# Fitting a nanobody to a barstar domain

The target is a barstar domain-containing protein from Bacillaceae, named for the small protein that inhibits the ribonuclease barnase. The site is a stretch of helices and loops where acidic side chains surround exposed hydrophobic ones.

Target sequence: MSNEHESIIVIDVSNIYNAKELHLLLKEKLEFLDLYVENWDAFWDCITGFVCPLPNKMIFDGWSKFEKRLPRDTKIMKECLLDYNEEDRKDPEWKSEFLFN

The binder is a nanobody of 126 residues, with binding loops called CDR1, CDR2 and CDR3.

Starting sequence: QVQLVESGGGLVQAGDSLRLSCAASGRTRRGYPLGWFRQALGKEREFVAVIFGGTGITYYTDSVKGRFTISRDNAKNTVYLQMNSLKPEDTAVYYCARVIREYTVINPEYFRGEYWGQGTQVTVSS

Backbone model:
């Protein structure tokens, strides 16, 4: 089990065309287990119930076209990531930086 | 930061029911995993139940399955523990906590708590 939350992760979404592909990419990049059900409620449970936080920096490459392909999913995903960083993360060292390129 | 306040404890007889409440502060759309732990006199704190904020999936320690039900009211940001068929062995201080795990595998033996409430006493007489 890797504990590398202090790393930079690049998530290339340029070739992601549907929600299933998006969730499988996120599962792979964030190392969710096989019990991951491919929906945003499960995404939320995975990122909030695990001791190790998200990587320090997450860079989404290919964002502008991806956002147009999956506008609902990108909105929900951003809301989850923003909520992850919200006031309930008291230590600034645990907040993650998100870049949407 | 989440702040948790328990209520609803008391003295009851074996076979009775009791409902505990945990009012949560803080602001998330889906809520964090919240749950209950208990500590009997002279024993270590043990996991009782959890409800996940996103999916609403629940897990219970074996000794309470079928008797206890955890639920959440998102409008009130409150988690409940309905305890039925209470036994003297359920006597403990019950704590509400944010539930976290050290592994991505769901295993109640590795559930931990943080942001603990003050606790509420449940005493079940025989």
């Amino acid at each position: 089990m890797s504990n590398e939350h202090e790393s930079i992760i690049v998530i290339d979404v340029s070739n992601i065309y549907n929600a299933k592909e998006l969730h499988l990419l996120l599962k792979e990049k964030l190392e969710f287990l096989d019990l991951y059900v491919e929906n945003w409620d499960a995404f939320w449970d995975c990122i909030t119930g695990f001791v190790c936080p998200l990587p320090n920096k997450m860079i989404f490459d290919g964002w502008s076209k991806f956002e147009k392909r999956l506008p609902r999913d990108t909105k929900i995903m951003k809301e989850c990531l923003l909520d992850y960083n919200e006031e309930d993360r008291k230590d600034p060292e645990w907040k993650s930086e998100f870049l949407f390129n | 930061q989440v702040q948790l306040v328990e209520s609803g404890g008391g003295l009851v007889q074996a076979g009775d029911s009791l409902r505990l409440s945990c009012a949560a502060s803080g602001r998330t759309r889906r809520g964090y995993p919240l749950g209950w732990f208990r500590q009997a006199l002279g024993k270590e704190r043990e996991f009782v139940a959890v409800i996940f904020g996103g999916t609403g999936i629940t897990y219970y320690t074996d000794s309470v399955k079928g008797r206890f039900t955890i639920s959440r009211d998102n409008a009130k940001n409150t988690v409940y523990l309905q305890m039925n068929s209470l036994k003297p062995e359920d006597t403990a201080v019950y704590y509400c906590a944010r539930v976290i795990r050290e592994y991505t595998v769901i295993n109640p033996e590795y559930f931990r708590g943080e942001y603990w409430g003050q606790g509420t006493q449940v005493t079940v007489s025989s």

Every structure and outcome here is computed, not measured. Residues are numbered sequentially along each chain, without an antibody numbering scheme. Each mutant is built from, and compared with, the best design so far, called the working design.

## The CDR1 and CDR2 footprint, and the start of CDR3

The interaction made by the Y32F, P33A, G54L mutant is predicted to lose a great deal of strength. Originally, binder Y32 and P33 rest against target T48, while G54 hydrogen-bonds through its backbone to target D45. The mutant has no reliable modelled pose, so its contacts cannot say which edit matters.

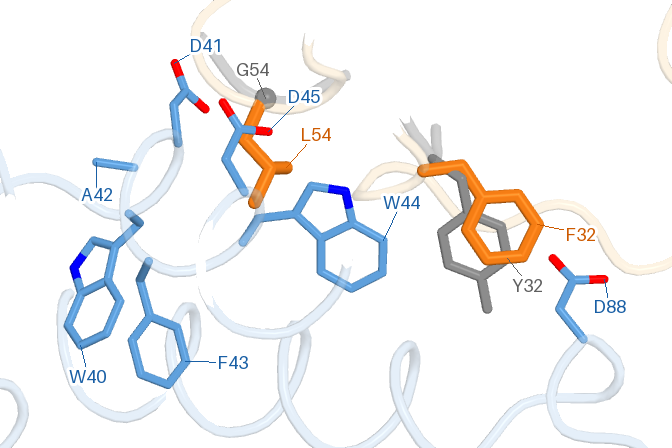
G54L and Y32F laid onto the starting pose near target W44, D45 and D88, with old side chains gray, new ones orange and target residues blue. Throughout, dashed lines are the polar contacts of just the one model drawn; some don't hold up in repeat predictions, and the text doesn't count them.

Computed for G31S with R101N: essentially unaltered binding, so the starting design stays. Binder positions 31 and 101 keep their backbone hydrogen bonds to target W44 and G49, respectively. N101 gives up a backbone bond to target V51 and meets target F50, so gains and losses may cancel.

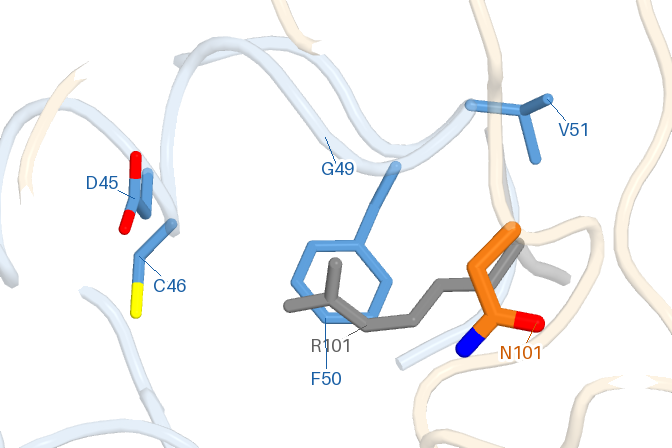
R101N beside target G49, F50 and V51.

In our computational screen, R30I, T55K and I106Y together are predicted to weaken binding sharply. Binder R30 had a salt bridge with target D41, T55 hydrogen-bonded to target D45, and I106 only grazed target L35. Losing those polar contacts is a plausible cause, though no trustworthy pose confirms it.

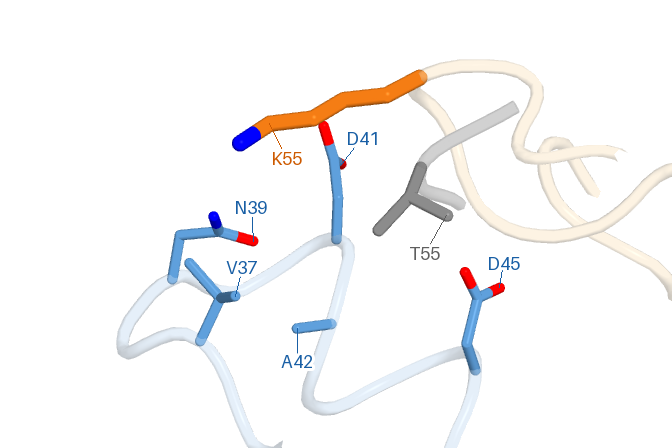
T55K laid onto the earlier pose near target D41, A42 and D45.

R101L is predicted to strengthen binding and joins the working design. Like asparagine, leucine keeps the backbone bond to target G49, loses the one to V51 and lies against F50. Its hydrophobic side chain probably suits that aromatic ring better than a polar amide does, although the asparagine came with a second edit.

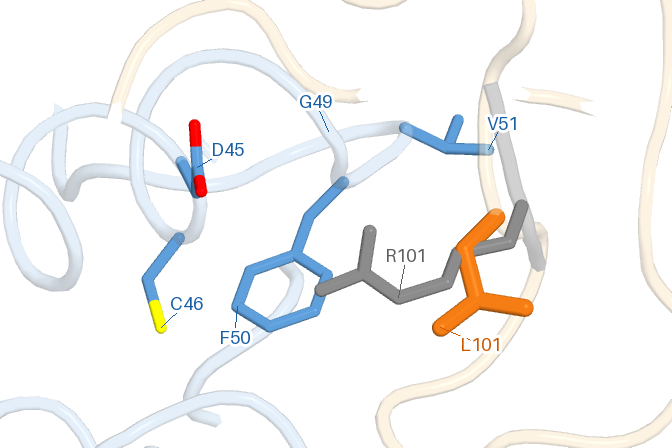
R101L beside target G49, F50 and V51.

## Around target D41 and D45

For the R30K, G54F, L101I mutant, we'd expect binding to be far weaker than the working design's. Beforehand, binder R30 touches target W44, G54 bonds to target D45, and L101 sits on target F50. No dependable pose emerges, but a bulky ring may fit poorly where glycine lets the loop approach closely.

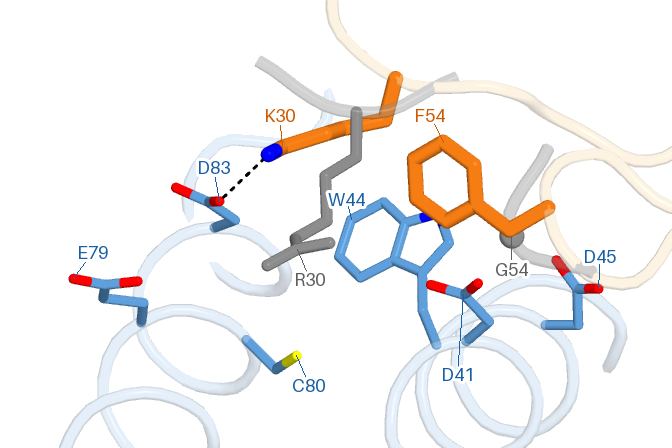
R30K and G54F near target D41, W44, D45 and D83.

With T55R alone, the modelled interaction loses much of its strength. Binder T55 nestles against target D41, A42 and D45, hydrogen-bonding to D45 through both backbone and side chain. Arginine looks attractive beside aspartates, yet this mutant cannot be placed with confidence, suggesting that fit matters more here than opposite charge.

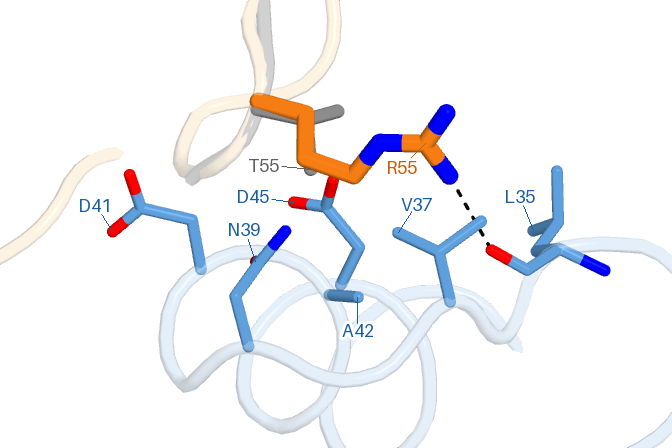
T55R near target N39, D41, A42 and D45.

Computed for T55R with G56R: much weaker binding. Binder G56 previously only brushed target D45. A second arginine evidently fails to make up for the missing threonine, and again the pose is unresolved.

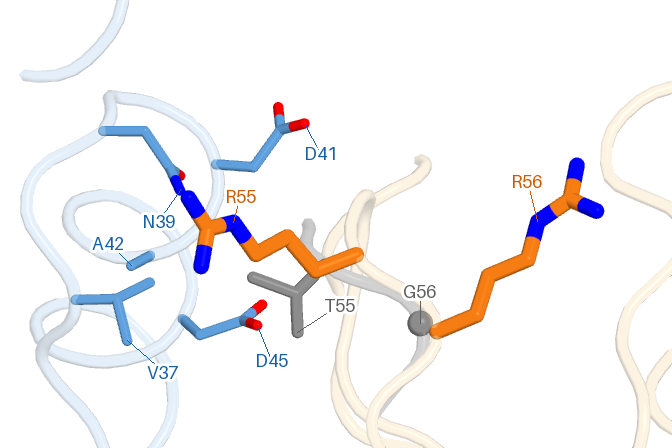
T55R and G56R laid onto the earlier pose near target D41, A42 and D45.

## The rim of the interface

N107R is predicted to leave binding about unchanged and is not carried forward. Neither side chain holds a steady contact with the target, which probably explains the indifference despite small shifts elsewhere.

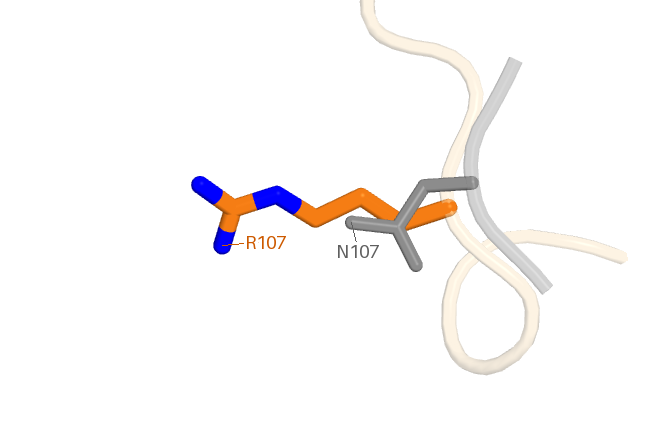
N107R, with no target residue close enough to draw.

Together, R29H, G54N and V105N greatly weaken predicted binding. Binder R29 had a salt bridge with target D83, which a mostly neutral histidine is unlikely to keep. The mutant also replaces the glycine at target D45 and a valine that skimmed target D34. Without a credible pose, the cause stays open.

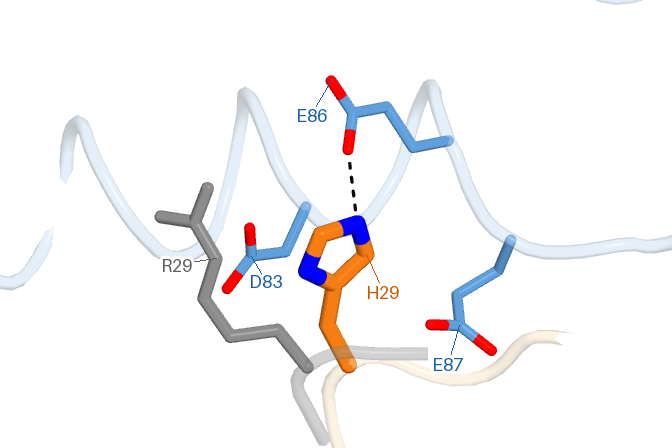
R29H near target D83, E86 and E87.

## Around target T48 and G49

For Y32F with F52W, we'd expect weaker binding than the working design's. Binder Y32 leaned on target E87, whereas F32 makes only glancing contacts. At binder position 52, tryptophan keeps target D45 but trades L35 for G49. A new backbone bond from binder G53 to target D45 apparently does not compensate.

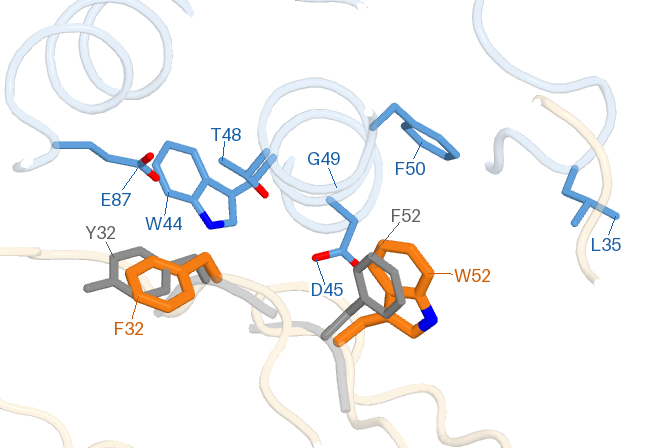
F52W and Y32F near target L35, D45, T48, G49 and E87.

The interaction made by the Y32L, I100F mutant gains predicted strength, and both edits enter the working design. Binder position 32 moves from target E87 to T48 and D88, while position 100 leaves target F50 and V51 and scarcely reaches G49. Binder R98 also switches its salt bridge from target E87 to D88. Leucine may pack more comfortably, but neither edit is tested alone.

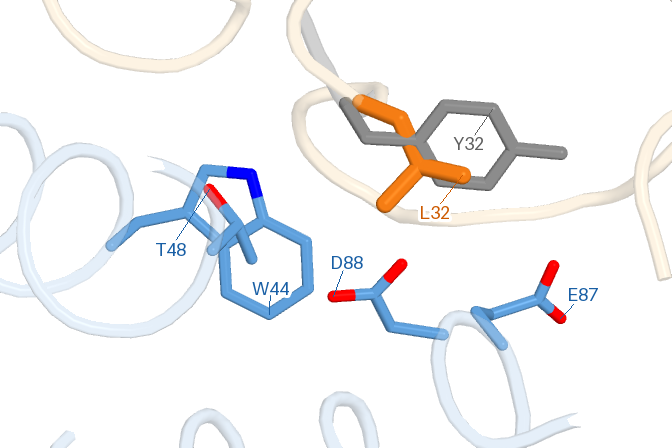
Y32L among target W44, T48, E87 and D88.

Computed for P33S: far weaker binding. Proline sat against target T48, while serine only grazes target D45. Neighbouring binder L32 loses its packing on target T48 and D88, and binder R30 loses a salt bridge to target D41. The spread of these losses suggests that proline's rigid ring holds CDR1 in shape.

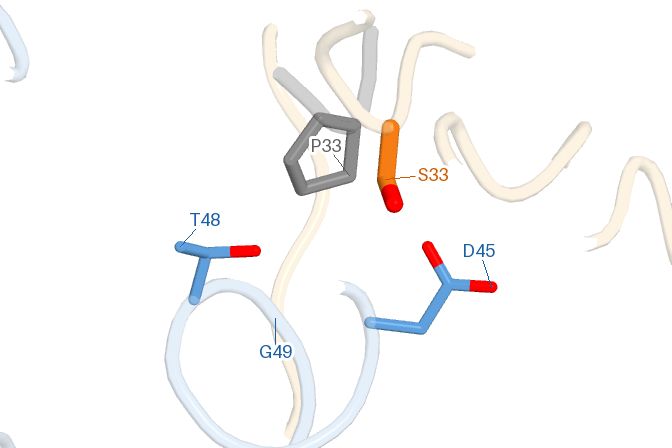
P33S beside target D45, T48 and G49.

## Contacts across the three loops

In our computational screen, T55K, V105L and E114L are predicted to weaken binding severely. The edits remove binder T55's hydroxyl and the charge that paired binder E114 with target K90, while V105 had no stable contact. Either loss could matter, but there is no reliable pose to inspect.

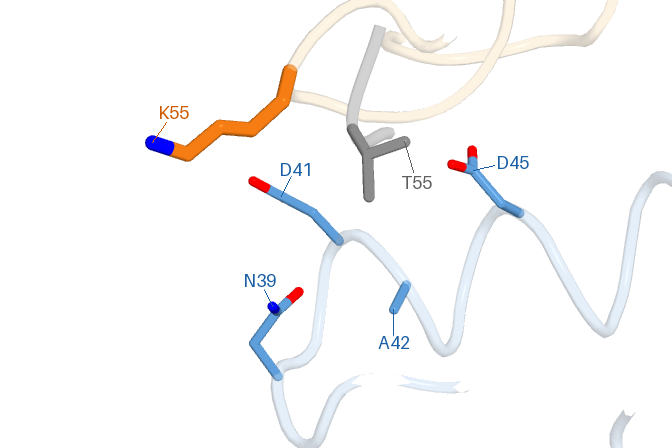
T55K laid onto the earlier pose near target N39, D41, A42 and D45.

R30I, F52H and Y115D together cut predicted binding steeply. In the working design, R30 meets target D41 and W44, F52 covers target D45, G49 and F50, and Y115 lies against target K90. All three loops change at a contact point, and the mutant's placement is too uncertain to separate the effects.

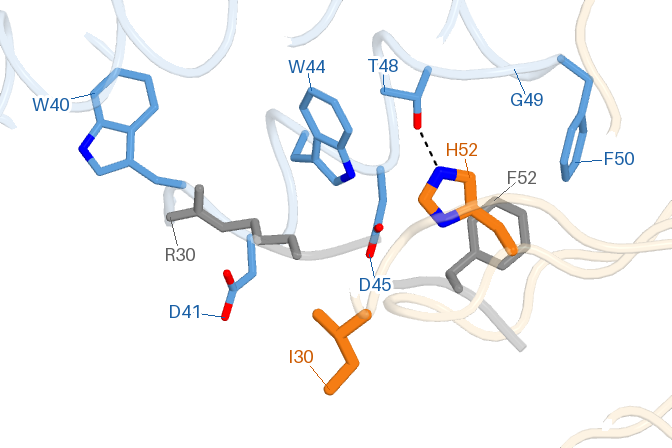
F52H and R30I near target D41, W44, D45 and F50.

For the P33V, F52M, T55D mutant, we'd expect much weaker binding. It replaces the proline on target T48 and the ring on target F50, and puts a negative charge where threonine met target D41 and D45. Repulsion may contribute, though no convincing pose is available to show it.

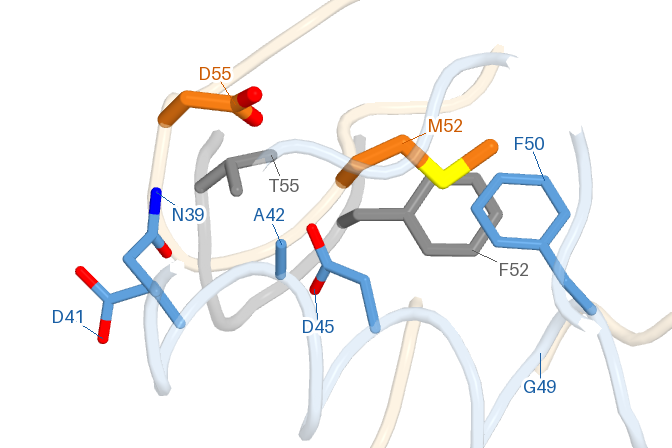
T55D and F52M laid onto the earlier pose near target D41, D45, G49 and F50.

With R30K, G56T and T104R, the modelled interaction gains strength, and all three edits are carried forward. Binder T104 hardly reached target L33, whereas R104 packs against target L33 and V51 and forms a salt bridge with target E31. Binder position 30 stays on target W44, losing its bridge to D41 but touching D83, and position 56 still just brushes target D45. Arginine's longer reach is an appealing explanation, but no mutant isolates it.

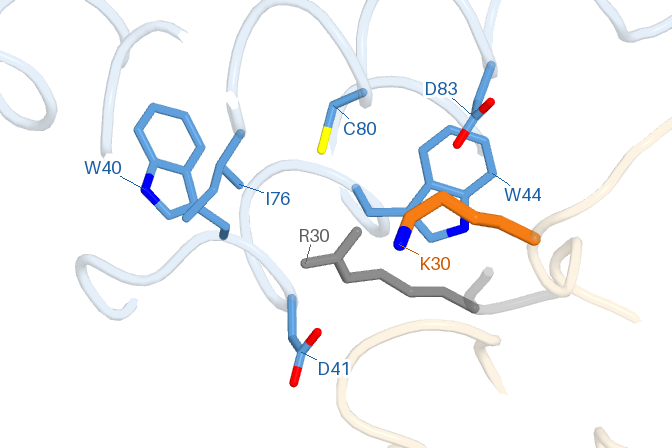
R30K near target D41, W44, C80 and D83.

Computed for F52L: much weaker binding, so phenylalanine stays. Its ring spans target D45, G49 and F50, and with leucine no dependable pose is found. Since the tryptophan-containing mutant also fared worse, this position seems to need a particular shape as well as hydrophobicity.

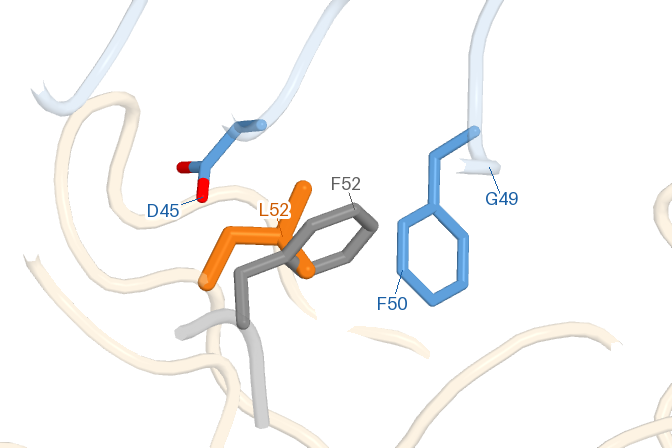
F52L beside target D45, G49 and F50.

## What this target wants

The best design overall carries R30K, Y32L, G56T, I100F, R101L and T104R. It is predicted to bind far better than the start, with a confidently modelled interface.

Final sequence: QVQLVESGGGLVQAGDSLRLSCAASGRTRKGLPLGWFRQALGKEREFVAVIFGGTTITYYTDSVKGRFTISRDNAKNTVYLQMNSLKPEDTAVYYCARVFLEYRVINPEYFRGEYWGQGTQVTVSS

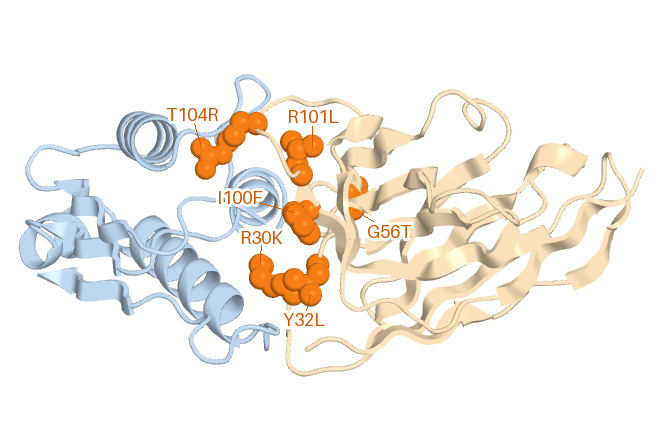
The whole final complex, with the target pale blue, the binder pale orange and side chains that differ from the start as orange spheres.

The predictions favor a close, compact fit around target D45, with threonine at binder position 55, glycine at 54 and phenylalanine at 52. They also favor proline at binder position 33, against target T48. Single edits support T55, F52 and P33, while the case for G54 rests on combined edits.

In CDR3, the predictions favor leucine at position 101, bonded through its backbone to target G49 and packed against target F50. Binder R98, never edited, links to target T48 and E87. Binder L32 on target T48, K30 on target W44 and R104 reaching target E31 all belong to favored combinations, though their individual contributions are unknown.

The main thing to avoid is adding positive charge simply because the site is acidic. Every mutant with lysine or arginine at binder position 55 is predicted to bind far worse, as is the one with aspartate there. The predicted gains come from adjusting the surrounding contacts while leaving binder P33, F52, G54 and T55 intact.